Our target is an integrase DNA-binding domain-containing protein from Alphaproteobacteria, possibly just one domain of it. The site is a helical stretch and the proline-rich loop that follows.

Here is the target: MTKSDTSAGFRAWWDLLSDETKAGIDRRVAWMAFVAGSRHRMYPPKNTYRFRAGRWIVTVTADTVEDARVKAVEKLDQRAEKLGATPPPSGWPLTKIAGSA

And here is our starting antibody Fv: VH: EVQLQESGPSLVKPSQTLSLTCSVTGDSFGIYYSSWIRKFPGNKLEYMGYIRLSGRAYYHPSLKSRISITRDTSKNQHYLQLSSVTTEDTATYYCANLEQGYWGEGTLVTVSA VL: DIVLTQSPATLSVTPGDSVSLSCRASQSVGKYLHWYQQKSHESPRLLIKYASQSLSGIPSRFSGSGSGTDFTLSINSVETEDFGMYFCQQSNSSFATFGGGTKLEIK

Predicted starting complex, target first:
Amino acid sequence: MTKSDTSAGFRAWWDLLSDETKAGIDRRVAWMAFVAGSRHRMYPPKNTYRFRAGRWIVTVTADTVEDARVKAVEKLDQRAEKLGATPPPSGWPLTKIAGSA
Amino acid sequence: EVQLQESGPSLVKPSQTLSLTCSVTGDSFGIYYSSWIRKFPGNKLEYMGYIRLSGRAYYHPSLKSRISITRDTSKNQHYLQLSSVTTEDTATYYCANLEQGYWGEGTLVTVSA
Amino acid sequence: DIVLTQSPATLSVTPGDSVSLSCRASQSVGKYLHWYQQKSHESPRLLIKYASQSLSGIPSRFSGSGSGTDFTLSINSVETEDFGMYFCQQSNSSFATFGGGTKLEIK
């Protein structure tokens, strides 16, 4: 894979992003991340999820939103235990934050 | 959707240990909270305890010396053990996922000599 | 434990009437209050979550309101299949607690 192929791939990917997304991303940082994942991946990764649970926010990576919810629950449980609390008996009120994968 | 089914003996003698199984079927991650709840004659509901995805169990203090909740993830089963039962433990026992609002059918357990 | 007090204990109505069932908590539970229906020989059925959130598959005649300590389940135009027990459940503490229930019966 040549640098020319990588540059063309990045430009194609960058041009597909919405203006809102571009406004939130430093182009140089996006280039560095694209090169790090250079084989075929469009950036940002689709596998990063953010959830709100009341006042808490957690970020996880997963293949699907279903897997992401499980990982979010695990993180929230651990946080609660570290604070000396118990997880809620009816579950965490998870809401996926808009703009996350 | 998640389906829950309780199983175990319907009659237990005083001083013995009540042992129940909750079998969980359905898609994927349907059980984040596996709770055990019982309904006494007269329709009073009591929350007994629950087990988390990590395998850590939490017990209501009124039962803490007598209760054990465990699981076997390879079988998708959760287990309730309640030791030293008396006639006051006669109730319908449910397993439930309170996050999703799914309850098993319940199983009546009578404690009688 | 947080005590949930439901009133009335029994509510006798004619189909078509609109009714309200009360649940009062001994201390604030915020919005962490849920409503169930349980008919004879059936498992509980979740009607309303987080005080007022509708659920798929639940008839629109069921609605909930309230926060803190005072909560209401409303049934607009009761139907014959609605008769049975209704109870509230809180999830604001380490362990769930349940109200004593309201029996909805035909007059």
């Amino acid at each position: 894979m040549t640098k020319s192929d990588t540059s063309a791939g990045f430009r194609a990917w960058w041009d597909l992003l919405s203006d809102e997304t571009k406004a939130g991303i430093d182009r140089r940082v996006a280039w560095m991340a694209f090169v790090a994942g250079s084989r075929h991946r469009m950036y940002p990764p689709k596998n990063t999820y953010r959830f709100r649970a009341g006042r808490w926010i957690v970020t996880v990576t997963a293949d699907t939103v279903e897997d992401a919810r499980v990982k979010a629950v695990e993180k929230l449980d651990q946080r609660a235990e570290k604070l000396g609390a118990t997880p809620p008996p009816s579950g965490w009120p998870l809401t996926k934050i808009a703009g996350s994968a | 959707e998640v389906q829950l089914q309780e199983s175990g003996p319907s009659l237990v003698k005083p001083s013995q240990t009540l042992s129940l199984t909750c079998s969980v079927t359905g898609d994927s991650f349907g059980i984040y909270y596996s709770s055990w709840i019982r309904k006494f004659p007269g329709n009073k509901l009591e929350y007994m305890g629950y087990i988390r995805l990590s395998g850590r169990a939490y017990y209501h203090p009124s039962l803490k010396s007598r209760i054990s909740i465990t699981r076997d993830t390879s079988k998708n089963q959760h287990y309730l053990q309640l030791s030293s039962v008396t006639t006051e433990d006669t109730a319908t026992y449910y397993c439930a996922n309170l996050e999703q609002g799914y309850w098993g059918e319940g199983t009546l357990v009578t404690v009688s000599a | 434990d947080i005590v949930l007090t439901q009133s009335p204990a029994t509510l006798s109505v004619t189909p078509g009437d609109s009714v309200s069932l009360s649940c009062r908590a001994s201390q604030s539970v915020g919005k962490y209050l849920h409503w169930y229906q349980q008919k004879s020989h059936e498992s509980p059925r979740l009607l309303i979550k987080y005080a007022s959130q509708s659920l798929s598959g639940i008839p629109s005649r069921f609605s909930g309101s309230g926060s803190g300590t005072d909560f209401t389940l409303s049934i607009n135009s009761v139907e014959t299949e609605d008769f049975g027990m209704y109870f509230c459940q809180q999830s604001n503490s380490s362990f769930a607690t349940f109200g004593g229930g309201t029996k909805l019966e035909i007059k």

Numbering runs sequentially along each chain. The target's helix presents Glu66, Asp67, Arg69, Val70, Val73, Glu74, Asp77 and Glu81, and its loop spans Ala85 to Pro93. Every structure and outcome here is computed, not measured. Each trial builds on the best design so far, the baseline, and our first baseline has no reliable pose.

We begin in CDR-H2, changing heavy-chain Arg52 to Trp and Arg56 to Tyr. Predicted affinity decreases. Losing two positive charges might suit an acidic helix poorly, but neither design settles into a pose, so contacts can't tell us.

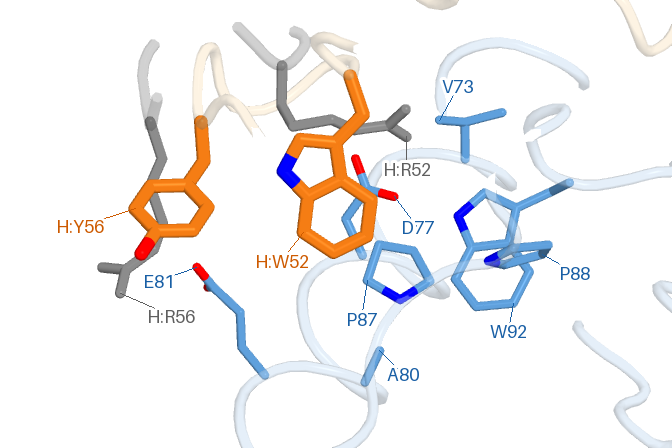
Heavy-chain Arg52 to Trp and Arg56 to Tyr with target Asp77, Glu81 and Pro87, showing old side chains in gray, new ones in orange and the target in blue. Here and below, any dashes link polar atoms that lie close in one sampled model; the text goes by what most predictions agree on, which may be fewer bonds.

Next, heavy-chain Tyr50 to Asp, also in CDR-H2: probable improvement. A credible pose emerges, although the aspartate only grazes target Pro89. That hardly explains the gain, which may be indirect and depend on neighbouring residues. Asp50 joins the baseline.

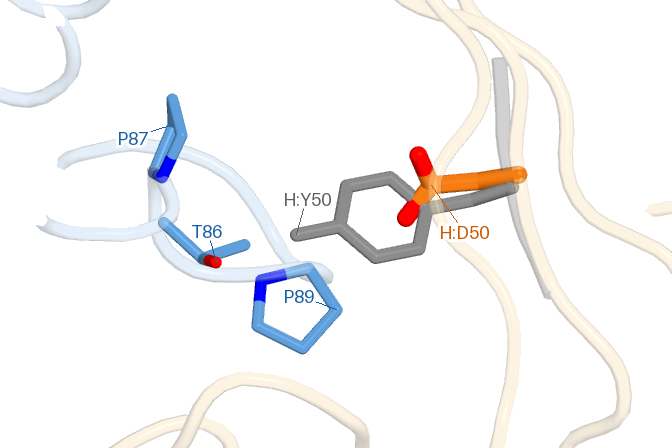
Heavy-chain Tyr50 to Asp with target Thr86, Pro87 and Pro89.

Now we change light-chain Tyr50 to His and Ser91 to Arg. Our model suggests that this greatly hinders recognition. In the baseline, Tyr50 in CDR-L2 hydrogen-bonds to the backbone of target Gly91 and Trp92 and rests against Pro93. Ser91 in CDR-L3 nestles against target Pro89 and Ser90. The variant has no dependable pose; histidine may fall short, or arginine may crowd the loop.

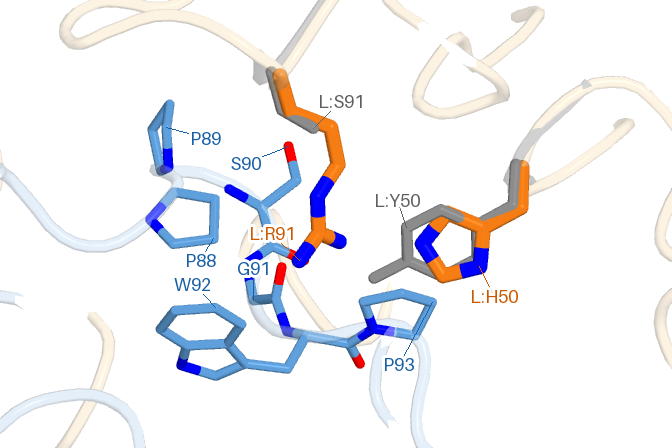
Light-chain Tyr50 to His and Ser91 to Arg, overlaid on the earlier pose, with target Pro89 through Pro93.

The thing to know about light-chain Tyr50 to Ile, on its own, is that it weakens the predicted interaction. Again the pose becomes uncertain. Isoleucine offers neither a hydroxyl for the target's backbone nor a flat ring for Pro93, so hydrophobicity alone seems insufficient.

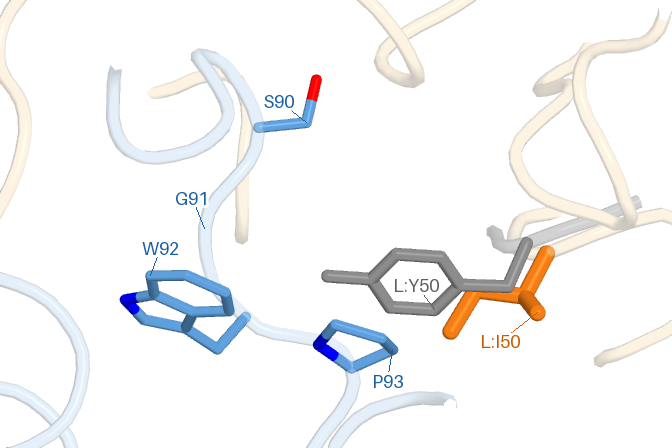
Light-chain Tyr50 to Ile with target Gly91, Trp92 and Pro93.

Changing light-chain Lys49 to Leu, in the framework, lowers the expected affinity. Neither residue makes steady contact with the target. Elsewhere, heavy-chain Phe29 lets go of target Val70, but the contacts offer no clear explanation.

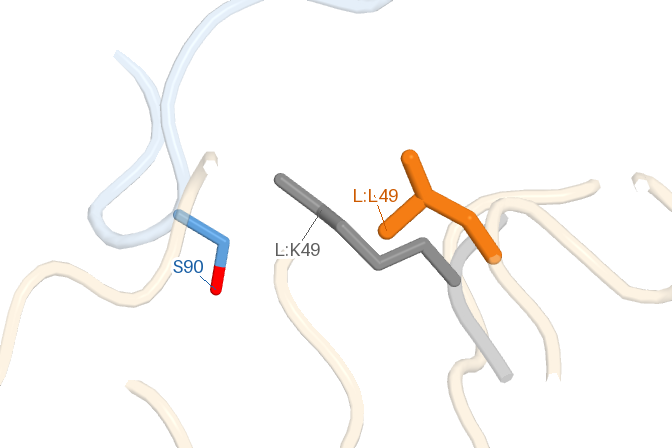
Light-chain Lys49 to Leu with target Ser90.

With heavy-chain Arg56 to Lys and light-chain Ser91 to Thr, predicted affinity falls below the baseline. Arg56 only brushes target Glu81, whereas Ser91 fits against Pro89 and Ser90. Both changes look conservative, yet the model can no longer place the binder with confidence.

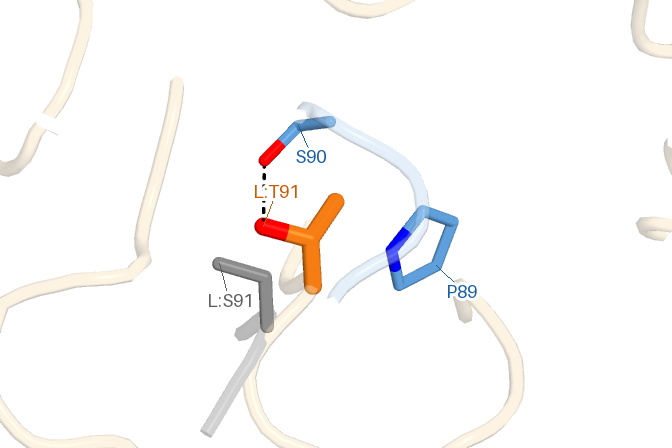
Light-chain Ser91 to Thr with target Pro89 and Ser90.

Heavy-chain Arg56 to Lys by itself: probable wash. Lysine keeps the charge and lies against target Glu81, while heavy-chain Phe29 slips off Val70. This points to light-chain Thr91 as the problem in the previous pair, perhaps because its extra methyl group crowds the loop. The baseline keeps Arg56.

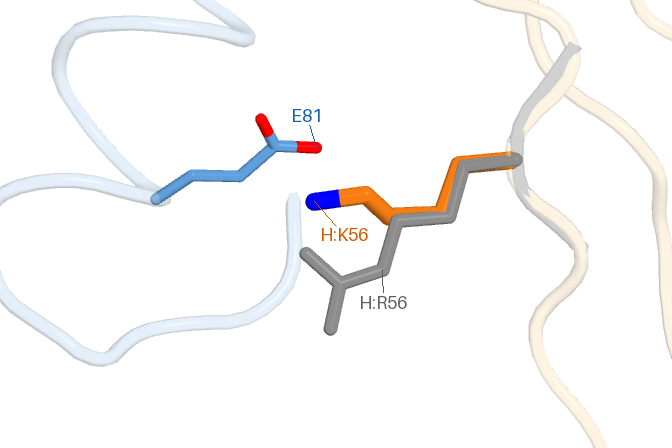
Heavy-chain Arg56 to Lys, with the old binder overlaid on the new pose, beside target Glu81.

We now take heavy-chain Asp50 to Tyr and Leu53 to Pro. The model suggests that the pair hinders recognition, and the pose dissolves. Leu53 in CDR-H2 normally leans on target Val73 and Glu74, and proline could lose that contact or distort the CDR. But we also undo the earlier gain at position 50, so we can't assign blame.

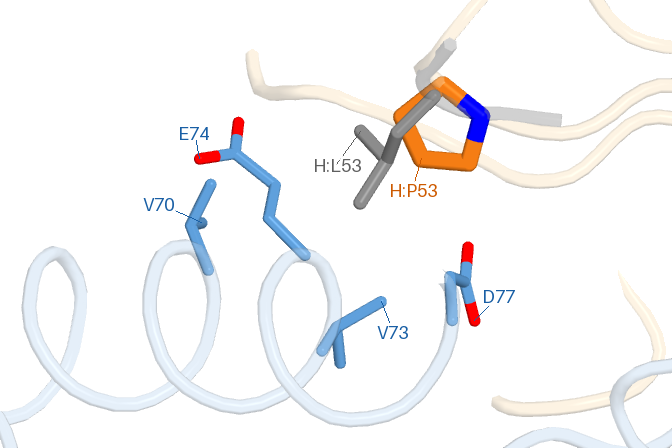
Heavy-chain Leu53 to Pro with target Val70, Val73, Glu74 and Asp77.

What matters about heavy-chain Tyr58 to Thr with light-chain Tyr50 to Lys is that it sharply weakens the predicted interaction. Tyr58 in CDR-H2 hydrogen-bonds to target Glu81 and covers Thr86 and Pro87, while light-chain Tyr50 holds the far end of the loop. With both rings gone, no convincing pose remains. The light-chain change is suspect, given the isoleucine result, but isn't isolated here.

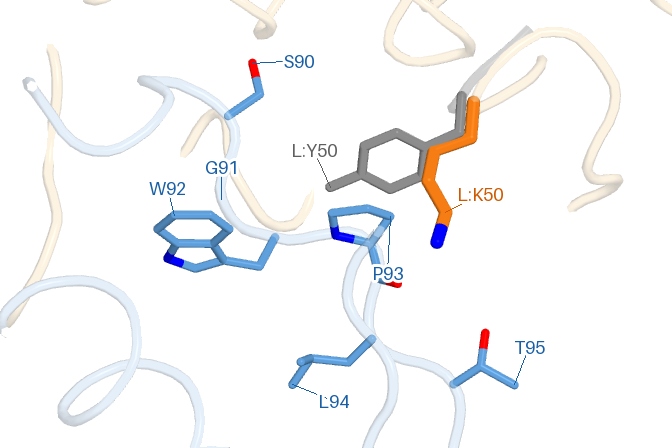
Light-chain Tyr50 to Lys, overlaid on the earlier pose, with target Gly91, Trp92 and Pro93.

Introducing heavy-chain Tyr58 to Phe and light-chain Ala96 to Pro lowers modelled affinity a great deal, again leaving no trustworthy pose. Phenylalanine lacks the hydroxyl that reaches target Glu81. Ala96 in CDR-L3 sits against target Pro89, where a rigid proline might reshape the fit. Either could be responsible.

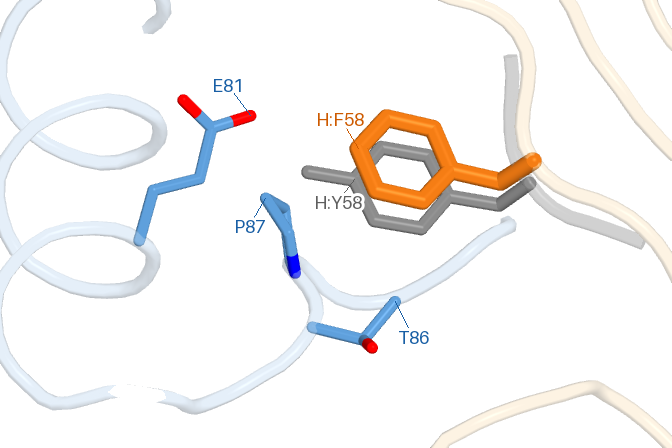
Heavy-chain Tyr58 to Phe, overlaid on the earlier pose, with target Glu81, Thr86 and Pro87.

After heavy-chain Phe29 to Tyr in CDR-H1 and light-chain His34 to Tyr in CDR-L1, predicted affinity is roughly maintained. Position 29 leaves target Val70, while position 34 goes from grazing Ser90 to pressing against it. Light-chain Ser91 trades its contact with Pro89 for a hydrogen bond to the Ser90 backbone, and heavy-chain Tyr33 loses its bond to the Gly91 backbone. Gains and losses seem to cancel, and the baseline stays.

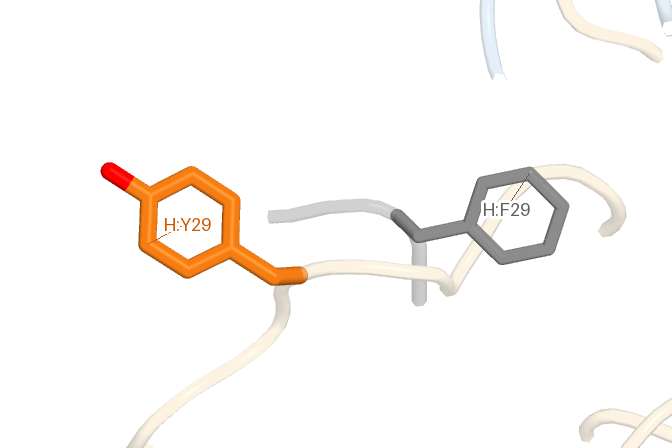
Heavy-chain Phe29 to Tyr, with the old binder overlaid on the new pose and no target residue close enough to draw.

Heavy-chain Ile31 to Arg with Tyr58 to Ile: probable improvement, and a large one. Ile31 in CDR-H1 has no steady partner, but arginine forms a salt bridge with target Asp67 and lies along Val70, which heavy-chain Phe29 releases. Ile58 keeps Thr86 while giving up Glu81 and Pro87, so tyrosine's hydrogen bond is apparently dispensable here. Heavy-chain Tyr33 exchanges its bond to the Gly91 backbone for hydrogen bonding and packing with Asp77. The new charge pairing is an attractive explanation, but the changes arrive together, and both enter the baseline.

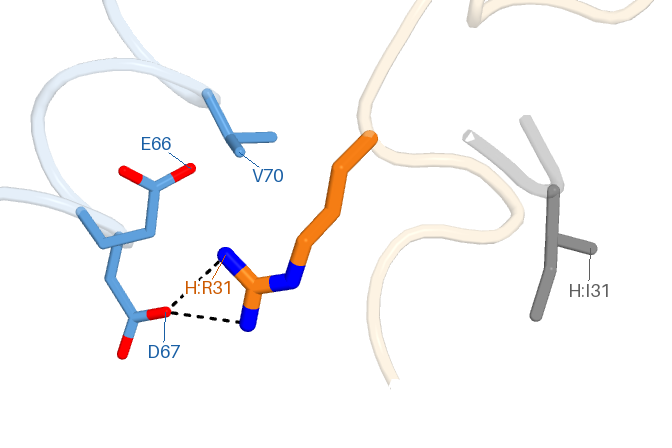
Heavy-chain Ile31 to Arg, with the old binder overlaid on the new pose, beside target Glu66, Asp67 and Val70.

For heavy-chain Arg56 to His, our model suggests that recognition is essentially unaffected. In this baseline Arg56 forms a salt bridge with target Glu81, and histidine makes no lasting contact. That bridge evidently adds little, though we keep the arginine.

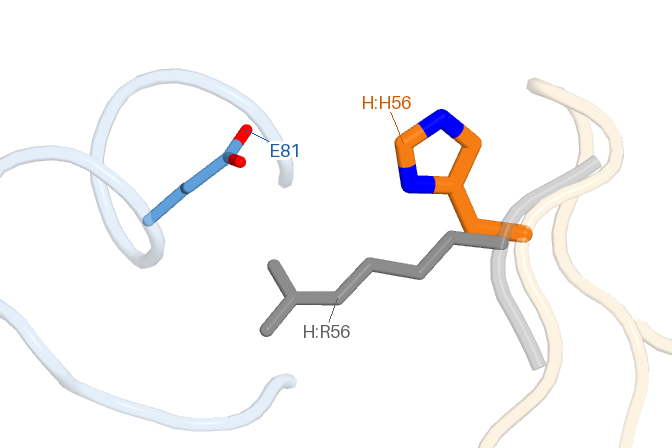
Heavy-chain Arg56 to His with target Glu81.

The thing about heavy-chain Leu53 to Tyr is that it greatly weakens the predicted interaction. The larger ring keeps target Glu74 but moves from Val73 to Val70. Heavy-chain Arg31 loses both Val70 and its salt bridge with Asp67, and a new hydrogen bond from heavy-chain Arg52 to the Pro88 backbone doesn't compensate. The tyrosine plausibly displaces Arg31.

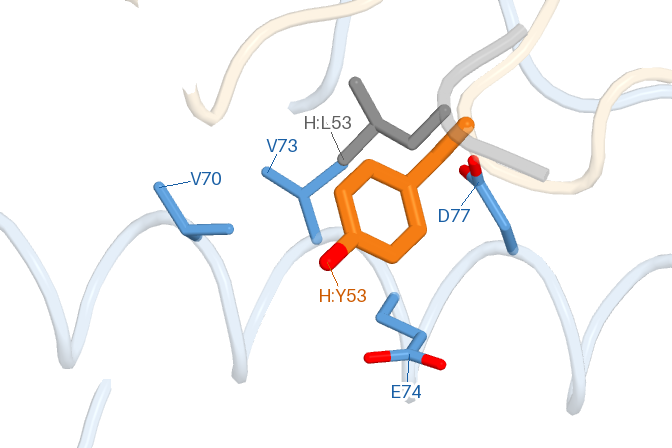
Heavy-chain Leu53 to Tyr with target Val70, Val73 and Glu74.

Introducing heavy-chain Asp50 to Tyr together with Arg52 to Ile raises the expected affinity. Where aspartate merely skims target Pro89, tyrosine lies against it and takes over the hydrogen bond to the Pro87 backbone that Arg52 supplied. Ile52 now packs against Asp77 and Pro87. Tyr50 fares worse in earlier settings, so its value seems to depend on its neighbours, though neither change is tested alone here. We keep both.

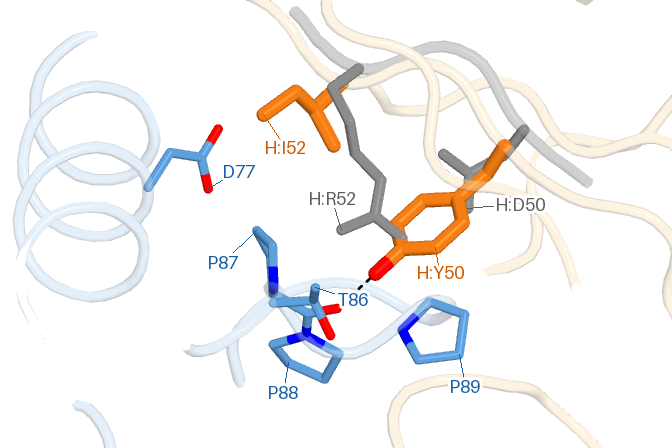
Heavy-chain Asp50 to Tyr and Arg52 to Ile with target Asp77, Pro87 and Pro89.

That gives us the best design overall, with a confident modelled interface and far better predicted binding than the start. Its net changes are heavy-chain Ile31 to Arg, Arg52 to Ile and Tyr58 to Ile.

Here is its sequence: VH: EVQLQESGPSLVKPSQTLSLTCSVTGDSFGRYYSSWIRKFPGNKLEYMGYIILSGRAIYHPSLKSRISITRDTSKNQHYLQLSSVTTEDTATYYCANLEQGYWGEGTLVTVSA VL: DIVLTQSPATLSVTPGDSVSLSCRASQSVGKYLHWYQQKSHESPRLLIKYASQSLSGIPSRFSGSGSGTDFTLSINSVETEDFGMYFCQQSNSSFATFGGGTKLEIK

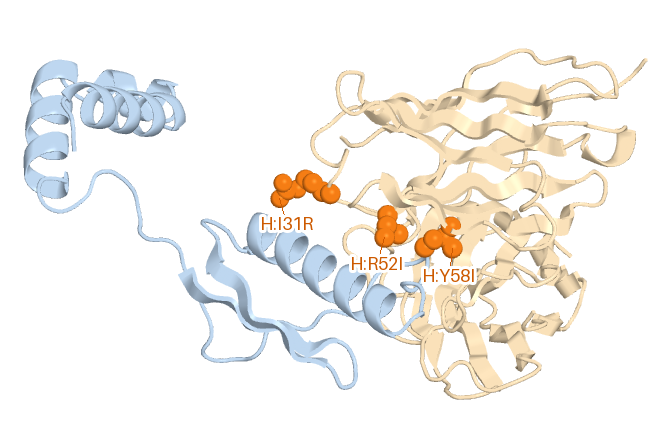
The whole final complex, with the target pale blue, the binder pale orange and side chains that differ from the start as orange spheres.

So what does this target want? On its helix, the predictions favor complementary charges and compact hydrophobic side chains. Heavy-chain Arg31 pairs with Asp67 and covers Val70, while heavy-chain Glu99 pairs with Arg69. Heavy-chain Leu53 fits against Val73 and Glu74, and heavy-chain Tyr33 links helix and loop by hydrogen-bonding to Asp77 and Trp92.

On the target's loop, they favor aromatic rings against prolines: heavy-chain Tyr47 and Tyr50 at Pro89, and light-chain Tyr32 and Tyr50 at Pro93. Heavy-chain Tyr50 is favored in the company of isoleucines at 52 and 58, which meet Pro87 and Thr86. Small light-chain Ser91 suits the close fit at Pro89 and Ser90.

The predictions argue against a bulky ring at heavy-chain 53, against replacing light-chain Tyr50 or Lys49, and probably against enlarging light-chain Ser91. Prolines at heavy-chain 53 and light-chain 96 are suspect, though never isolated. And they give little reason to chase target Glu81, whose contacts can be lost at no evident cost.